The target is the epoxyqueuosine reductase QueH from the Patescibacteria group.

Target sequence: MKLLLHACCGGCGSWIPQELSKKWDVTLYFFNPNIHPKQEYEERLKNVQRAAKHLRLPLIVEDYDPKAWLSAVHGLEQEPEGGKRCTTCFNYRLEKTAHTAKTLGFDVFASTLTIGRNKKAEIINPLGGKIAKKFGIPFLARDFKKQEGTNFSVTCAEHFGIARQTYCGCVFSRKKTPCVL

Starting minibinder sequence: NEKEMFEELAYAYYLEPGTDEEEIKKIIKEKGLEGIYEEFKEALKSGKLSENEKKFLKSMIKIYDKIFNQ

Co-folded model of the target and the binder:
């Protein structure tokens, strides 16, 4: 069965697709219009490309078009991290993943979004379940922060020399968002 | 294994905002995988569903059949 896996972070994307490949025919999907500046986006994409090549997995890369994402989060710029803007961003990326998976004939979709340190699985996984019904394609609800994911996240950060995420890469999570500090 | 594959996909169906993971696991254990499969078949018959809701339920039924009824 074919699974489309949304890859949200470049540093930690290799363990999750390797684990899922034990049971699923995995294709990686890079769609993260929230990541700014473009240099940060390209660095995260480069890490996902390396992971895909190493694992010999197909990778689909969407065009970098932050304009549509900026429109989707309009009016939420001042929301705190983990608030309404982040929920909208998760929904935006998960809906695109579900739509693409359905259009390209995948059986299931999933996301690496739950690898984050904060227990965002309680937010992300219910969104994925709702989107699955809305788009007519099953969602694999996993919390990748569980014990093995934590160890692998530390190893990935050390291997790539990337600080384990302190923010999602979103332009509003840095100096433009007062609640980040 | 393949039982875990169906169970994981069924888990997402029962998720609601704020629901505890252990509560969902308890629901799945109580219904059993065959009971969940029958629930999906009954839901497909029972009412006005959107085309996408029908496709979702048909996909879940097909996955169960592929794992358990081939």
């Amino acid at each position: 069965m074919k699974l489309l896996l949304h890859a949200c972070c470049g540093g930690c994307g290799s363990w999750i697709p390797q684990e899922l490949s034990k049971k699923w025919d995995v294709t990686l999907y890079f769609f993260n219009p929230n990541i700014h500046p473009k240099q940060e986006y390209e660095e995260r994409l480069k890490n996902v490309q390396r992971a895909a090549k190493h694992l010999r997995l197909p990778l689909i890369v969407e065009d970098y078009d932050p304009k549509a994402w900026l429109s989707a989060v309009h009016g939420l710029e001042q929301e705190p991290e983990g608030g309404k803007r982040c929920t909208t961003c998760f929904n935006y990326r998960l809906e695109k993943t579900a739509h693409t998976a359905k259009t390209l004939g995948f059986d299931v979709f999933a996301s690496t979004l739950t690898i984050g340190r904060n227990k965002k699985a309680e937010i992300i996984n219910p969104l994925g379940g709702k989107i699955a019904k809305k788009f007519g394609i099953p969602f694999l609800a996993r919390d990748f922060k569980k014990q093995e994911g934590t160890n692998f996240s530390v190893t990935c950060a050390e291997h790539f020399g990337i600080a384990r995420q302190t923010y999602c890469g979103c332009v509003f999570s840095r100096k433009k968002t007062p609640c980040v500090l | 294994n393949e039982k875990e594959m169906f169970e994981e996909l069924a888990y997402a169906y029962y998720l609601e905002p704020g629901t505890d993971e252990e509560e969902i696991k308890k629901i799945i254990k109580e219904k059993g995988l065959e009971g969940i499969y029958e629930e999906f078949k009954e839901a497909l018959k029972s009412g006005k569903l959107s085309e996408n809701e029908k496709k979702f339920l048909k996909s879940m039924i097909k996955i169960y059949d592929k794992i358990f009824n081939q």

All structures are modeled, and the effects on binding are estimates that have not been tested by experiment.

Round 1 makes the binder substitution P17Y, which is predicted to leave binding about the same. The loop proline rests against target P126, whereas the tyrosine reaches target I123. One nonpolar contact appears to replace another of similar value, and the starting design remains the incumbent, the best design so far.

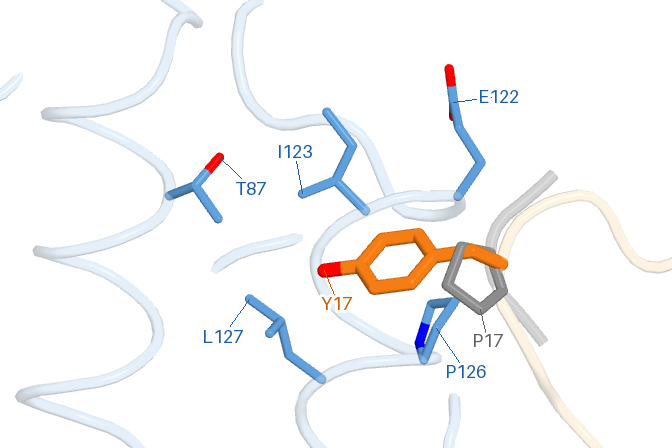
P17Y near target I123 and P126, with the old side chain in gray, the new one in orange and target residues in blue. The close-ups each come from a single predicted structure, whose polar contacts are dashed; a bond that most other predictions lack is treated as absent in the text.

Round 2 combines E16V/F56S/I63M, and the variant is predicted to bind much worse. In the incumbent, loop residue E16 only grazes target P126, while in helix 4, F56 lies against target A132, K133, G136 and P138, and I63 meets target M1. The variant cannot be placed reliably on the target. Exchanging a broad aromatic ring for a small polar serine is a plausible cause, although its effect is not isolated.

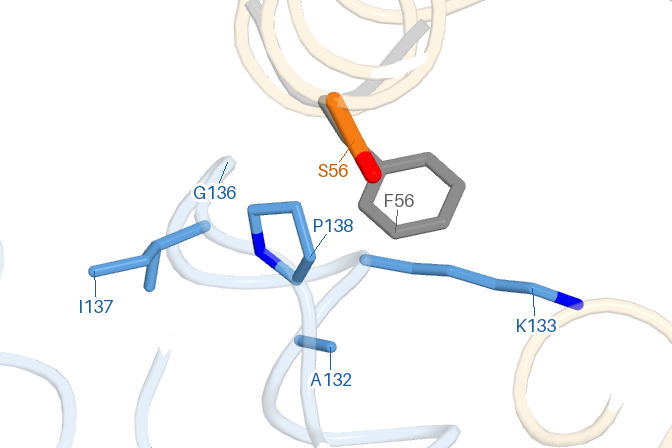
F56S beside target A132, K133, G136 and P138.

In round 3, L9I makes little difference to predicted binding. This helix 1 leucine sits in a hydrophobic patch formed by target W24, V108, P138 and L140. Isoleucine keeps all of these except W24, and binder K66 gains a contact with target M1. The patch seems to accept either aliphatic shape, and L9 is retained.

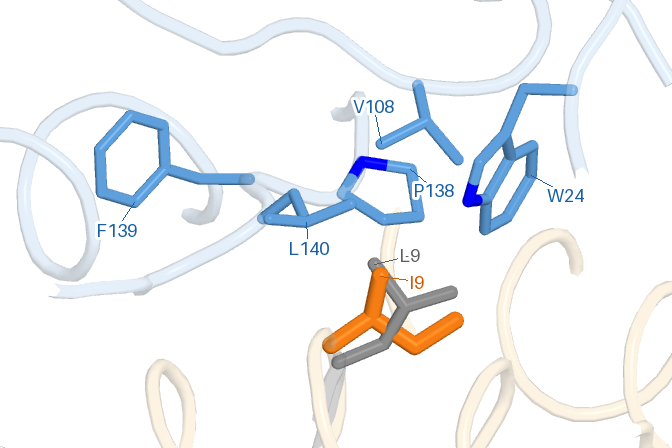
L9I among target W24, V108, P138 and L140.

Round 4 tests L9N, which is predicted to bind much worse. No dependable bound arrangement emerges. Asparagine is close to leucine in size, but its amide would give up water to face the largely nonpolar target W24, V108, P138 and L140. Together with the tolerance for isoleucine, this suggests that position 9 needs hydrophobic character more than one exact shape.

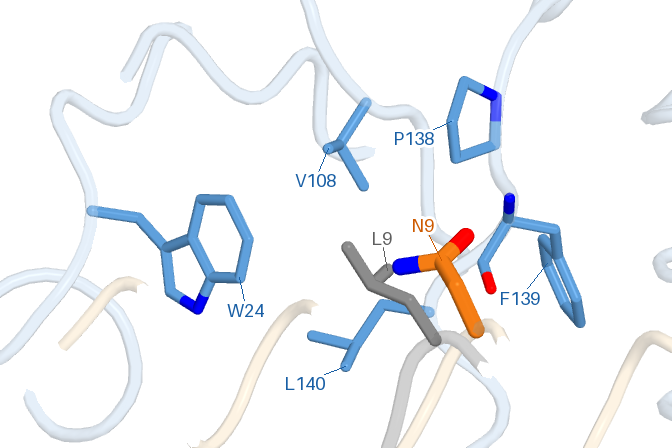
L9N overlaid on the incumbent's pose, with target W24, V108, P138 and L140.

With L15F in round 5, the design is predicted to bind much worse. The leucine, in the loop after helix 1, contacts target N125 and P126. Phenylalanine is also hydrophobic, though larger and flatter. Because the variant's placement is uncertain, there are no new contacts to explain the loss, and the substitution is dropped.

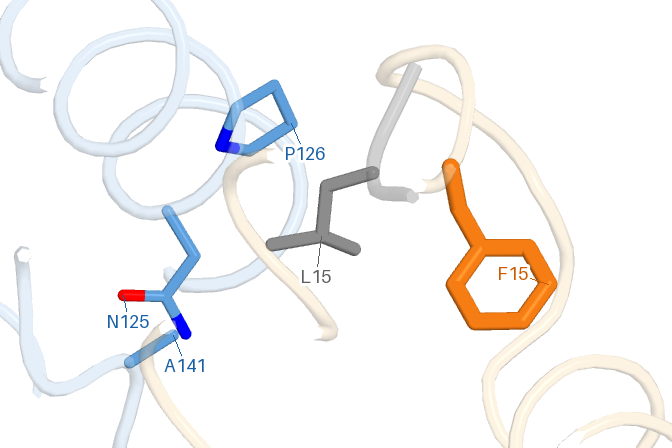
L15F near target N125, P126 and A141.

Round 6 introduces M5I/N52S/F56M and is predicted to bind about as well as the incumbent. In helix 1, I5 keeps the contacts of methionine with target K23 and W24, although binder L9 loses W24. In helix 4, N52 hydrogen bonds to the backbone of target K134 and leans on K134 and F135; serine gives up that packing but bonds to the backbones of both K133 and K134. Binder M56 covers much the same surface as phenylalanine, exchanging target A132 for I137. Each position apparently keeps its broad role, and none of the substitutions is carried forward.

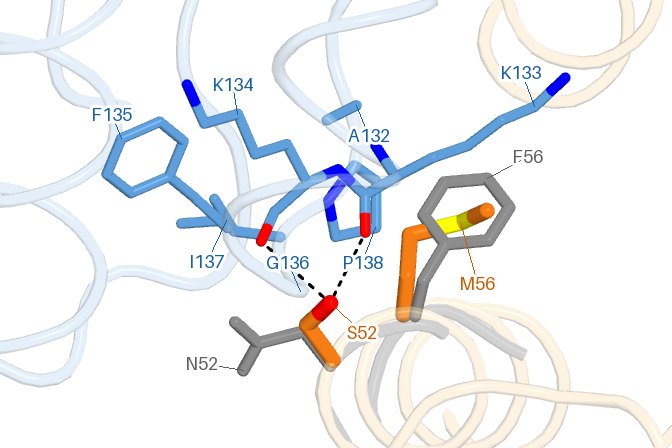
N52S/F56M along the target segment from A132 to P138.

The round 7 variant, E4Y/M5I/I63L, is predicted to bind worse. In helix 1, the salt bridge from E4 to target K23 disappears, and tyrosine finds no lasting partner. Binder I5 here touches target W24 but not K23, L63 stays on target M1, and binder E53 gains a contact with target K133. Losing both the charge pairing and the packing at K23 may account for the decline, but no single substitution can be blamed.

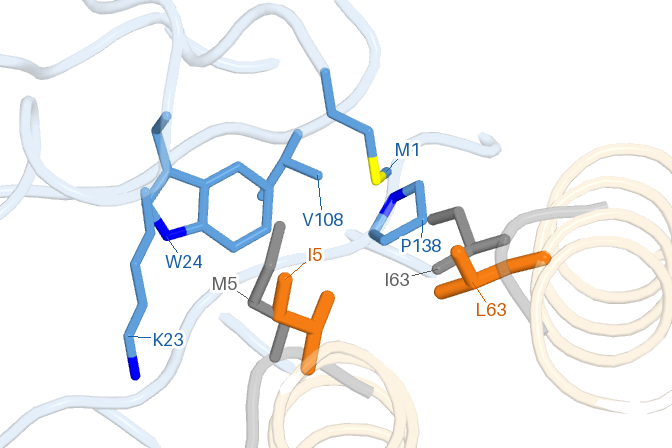
M5I/I63L with target M1, K23, W24, V108 and P138.

Round 8 applies Y13D/N52Q/S59K, and predicted binding is much worse. In helix 1, D13 keeps the backbone hydrogen bond to target K133 and replaces the packing of tyrosine on that lysine with a salt bridge. Binder Q52 still touches target K134 but loses the hydrogen bond to its backbone and the contact with F135. In helix 4, K59 stays on target P138 and adds a salt bridge to D107. The binder also shifts as a whole, so the new ion pairs seem not to compensate for a disturbed fit.

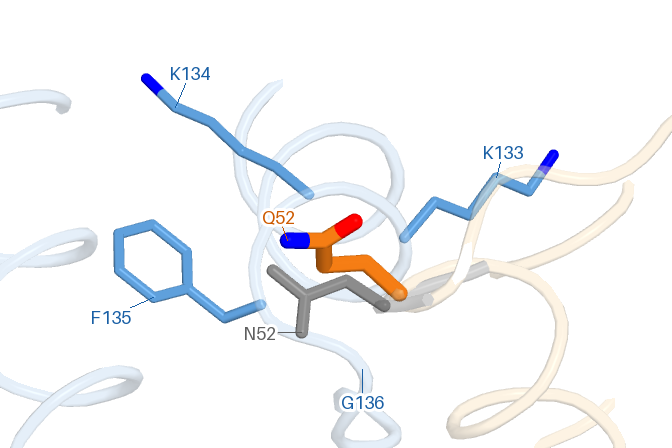
N52Q beside target K133, K134, F135 and G136.

E53A, in round 9, is predicted to bind worse. Both glutamate and alanine at this helix 4 position only brush target K133, so direct contacts do not explain the result. A negative charge near target K133 and K134 may provide longer-range attraction that alanine cannot. E53 stays.

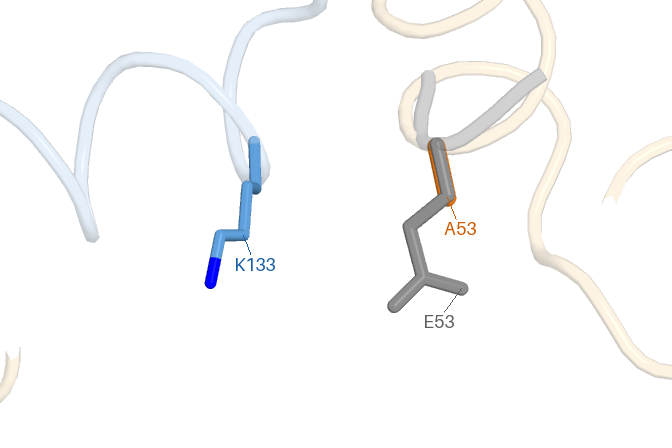
E53A near target K133.

Round 10 makes M60Y, giving a design predicted to bind much worse. The helix 4 methionine rests on target P138, which binder L9, F56 and S59 also surround. With tyrosine, the complex has no well-defined arrangement. A rigid ring with a polar tip may fit poorly in a crowded space that a flexible methionine can fill.

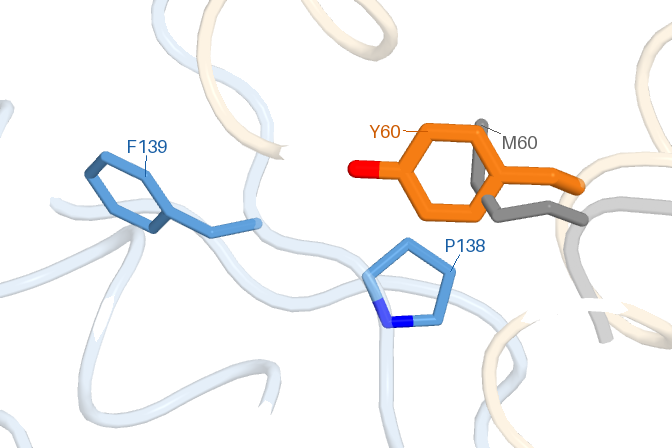
M60Y next to target P138 and F139.

Round 11 combines M5I/L15Y/K55I, and the variant is predicted to bind better. Binder I5 remains against target K23 and W24, and Y15 holds target P126 while releasing N125. In helix 4, K55 scarcely reaches target K102 and G136, whereas isoleucine settles against G136 and removes a positive charge from a lysine-rich neighborhood.

Contacts also change along helix 1. Binder E2 takes over from E4 in the salt bridge to target K23, and binder E8 gains packing and a backbone-to-backbone hydrogen bond with target A141. Binder L9 and A12 lose target W24 and F139, respectively. The gain cannot be assigned to one substitution, and the contacts do not show why tyrosine is accepted at position 15 here when phenylalanine alone is not. All three substitutions pass into the new incumbent.

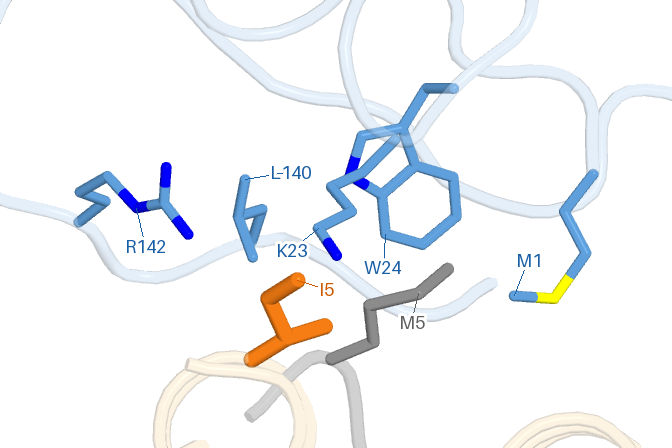
M5I with target M1, K23, W24, L140 and R142.

In round 12, I5L/T19E/Y37K is predicted to bind much worse than this incumbent. Binder L5 keeps target W24 but loses K23. Position 19, in a loop, and position 37, in helix 3, have no persistent target contact before or after. Nevertheless, the backbone hydrogen bond between binder E8 and target A141 is lost, as is a salt bridge between binder E22 and target K146. Altered branching at position 5 or an indirect effect on the binder's fold could be responsible.

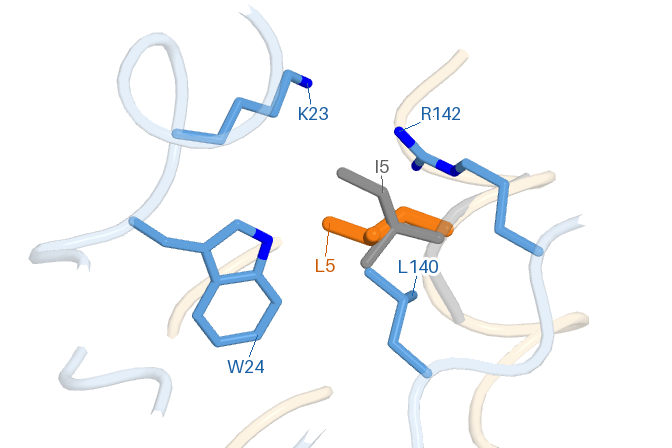
I5L near target K23, W24, L140 and R142.

Round 13 tests Y11G/A12H/S59M, which is predicted to bind much worse. In helix 1 of the incumbent, Y11 contacts target N125 and A141, and A12 sits against target G129 while its backbone hydrogen bonds to K133. Binder S59 touches target P138. The variant has no trustworthy placement. Glycine removes the ring and tends to destabilize helices, and histidine and methionine add bulk where small residues approach the target, so any of the three could contribute.

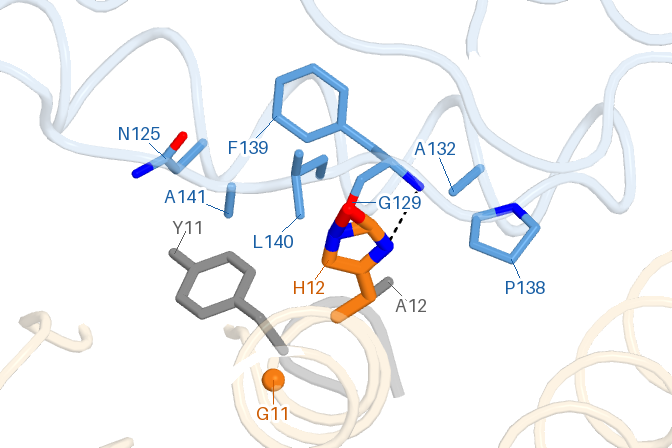
Y11G/A12H facing target N125, G129, A132 and A141.

For Y11F/A12M/F56M in round 14, the prediction is much worse binding. The variant cannot be positioned with confidence. Binder F11 retains a ring that could meet target N125 and A141, and M56 is tolerated beside target P138 in the round 6 combination. Suspicion therefore falls on A12M, since a long side chain may not fit where alanine approaches target G129. This remains an inference, because position 12 is not varied alone.

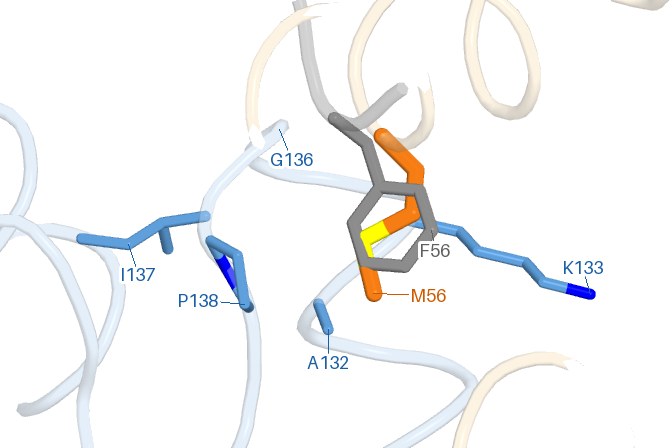
F56M beside target A132, K133, G136, I137 and P138.

Round 15 brings E8D/A12G/I63M, and the design is predicted to bind worse. Binder D8 preserves the salt bridge to target R142 and both the packing and backbone hydrogen bond with A141, but the shorter side chain no longer lies along L140 and R142. Binder G12 only skims target G129 and K133. Binder M63 adds target V108 to M1 and P138, while the salt bridge from binder E22 to target K146 is lost. Thinner packing along helix 1 plausibly outweighs the added contact, and the incumbent stands.

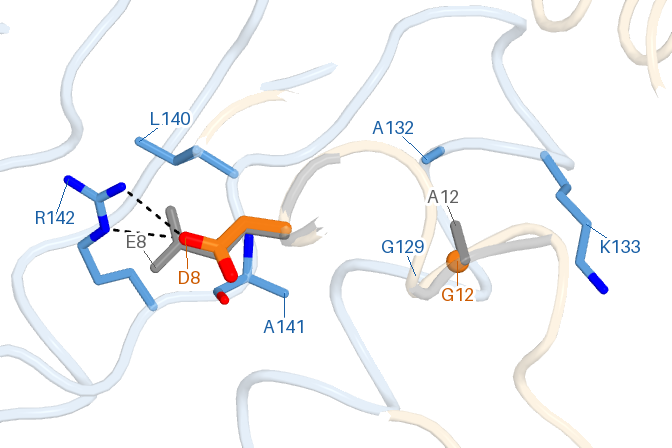
E8D/A12G with target G129, K133, L140, A141 and R142.

Y15V, the sole substitution in round 16, is predicted to bind better. Valine keeps the contact of tyrosine with target P126, and its backbone gains a hydrogen bond to target K133. The compact, branched side chain may let the loop settle where its main chain can reach that lysine. V15 is carried forward in the new incumbent.

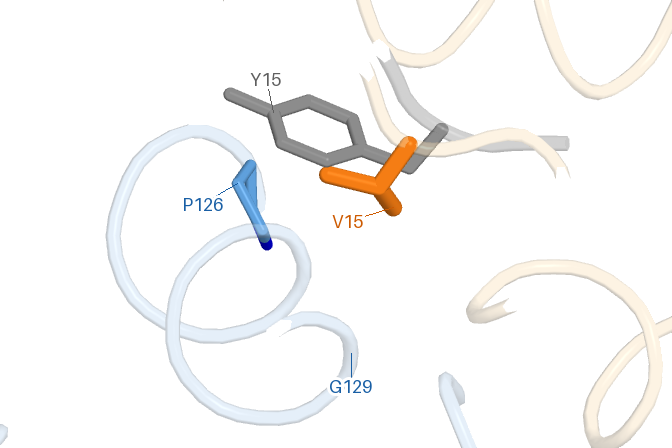
Y15V near target P126 and G129.

Round 17 makes S46T, with essentially no change in predicted binding. Neither serine nor threonine at this helix 3 position holds a contact with the target, as is consistent with a conservative exchange outside the interface. S46 is kept.

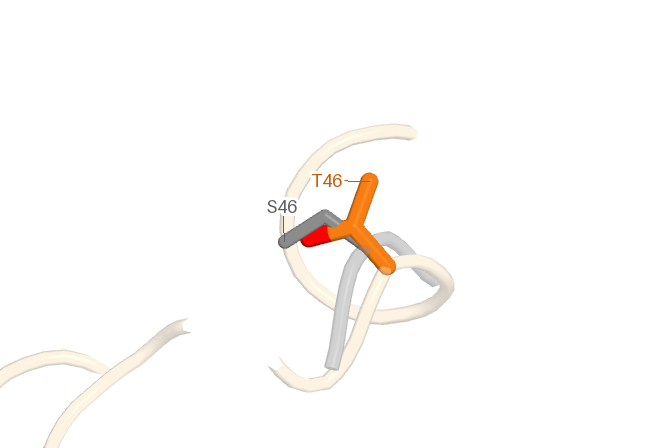
S46T, with no target residue close enough to be drawn.

The best design overall is the incumbent from round 16. It carries M5I/L15V/K55I, has a confidently modeled interface and is predicted to bind much better than the starting design.

Final sequence: NEKEIFEELAYAYYVEPGTDEEEIKKIIKEKGLEGIYEEFKEALKSGKLSENEKIFLKSMIKIYDKIFNQ

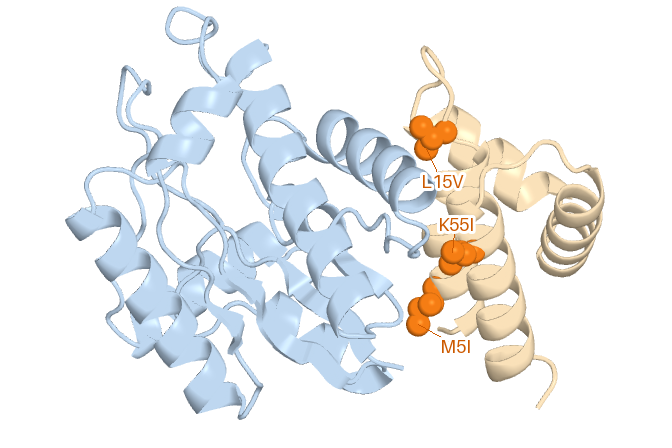
The final complex, with the target in pale blue, the binder in pale orange and the side chains of M5I/L15V/K55I as orange spheres.

For this target, the predictions favor a binder whose helices 1 and 4 cover a largely nonpolar surface. Binder position 9 needs a hydrophobic side chain, leucine or isoleucine, against target V108 and L140, and position 5 suits isoleucine or methionine against target K23 and W24. Binder F56, S59, M60 and I63 surround target P138, with binder I55 on target G136. Alanine is favored at position 12 opposite target G129, next to an aromatic residue at position 11, and valine at position 15 on target P126.

Polar contacts border this core. Binder E2, E8 and E22 pair with target K23, R142 and K146, respectively, and binder E53 is worth keeping near target K133. Hydrogen bonds join binder E8 and N52 to the target backbone, and the backbones of binder A12 and V15 to target K133. The predictions disfavor asparagine at position 9, tyrosine at 60 and phenylalanine at 15. Less certainly, because the evidence comes from combined substitutions, they also argue against bulk at position 12, glycine at 11 or 12, a small polar residue at 56, and salt bridges gained at the expense of close packing.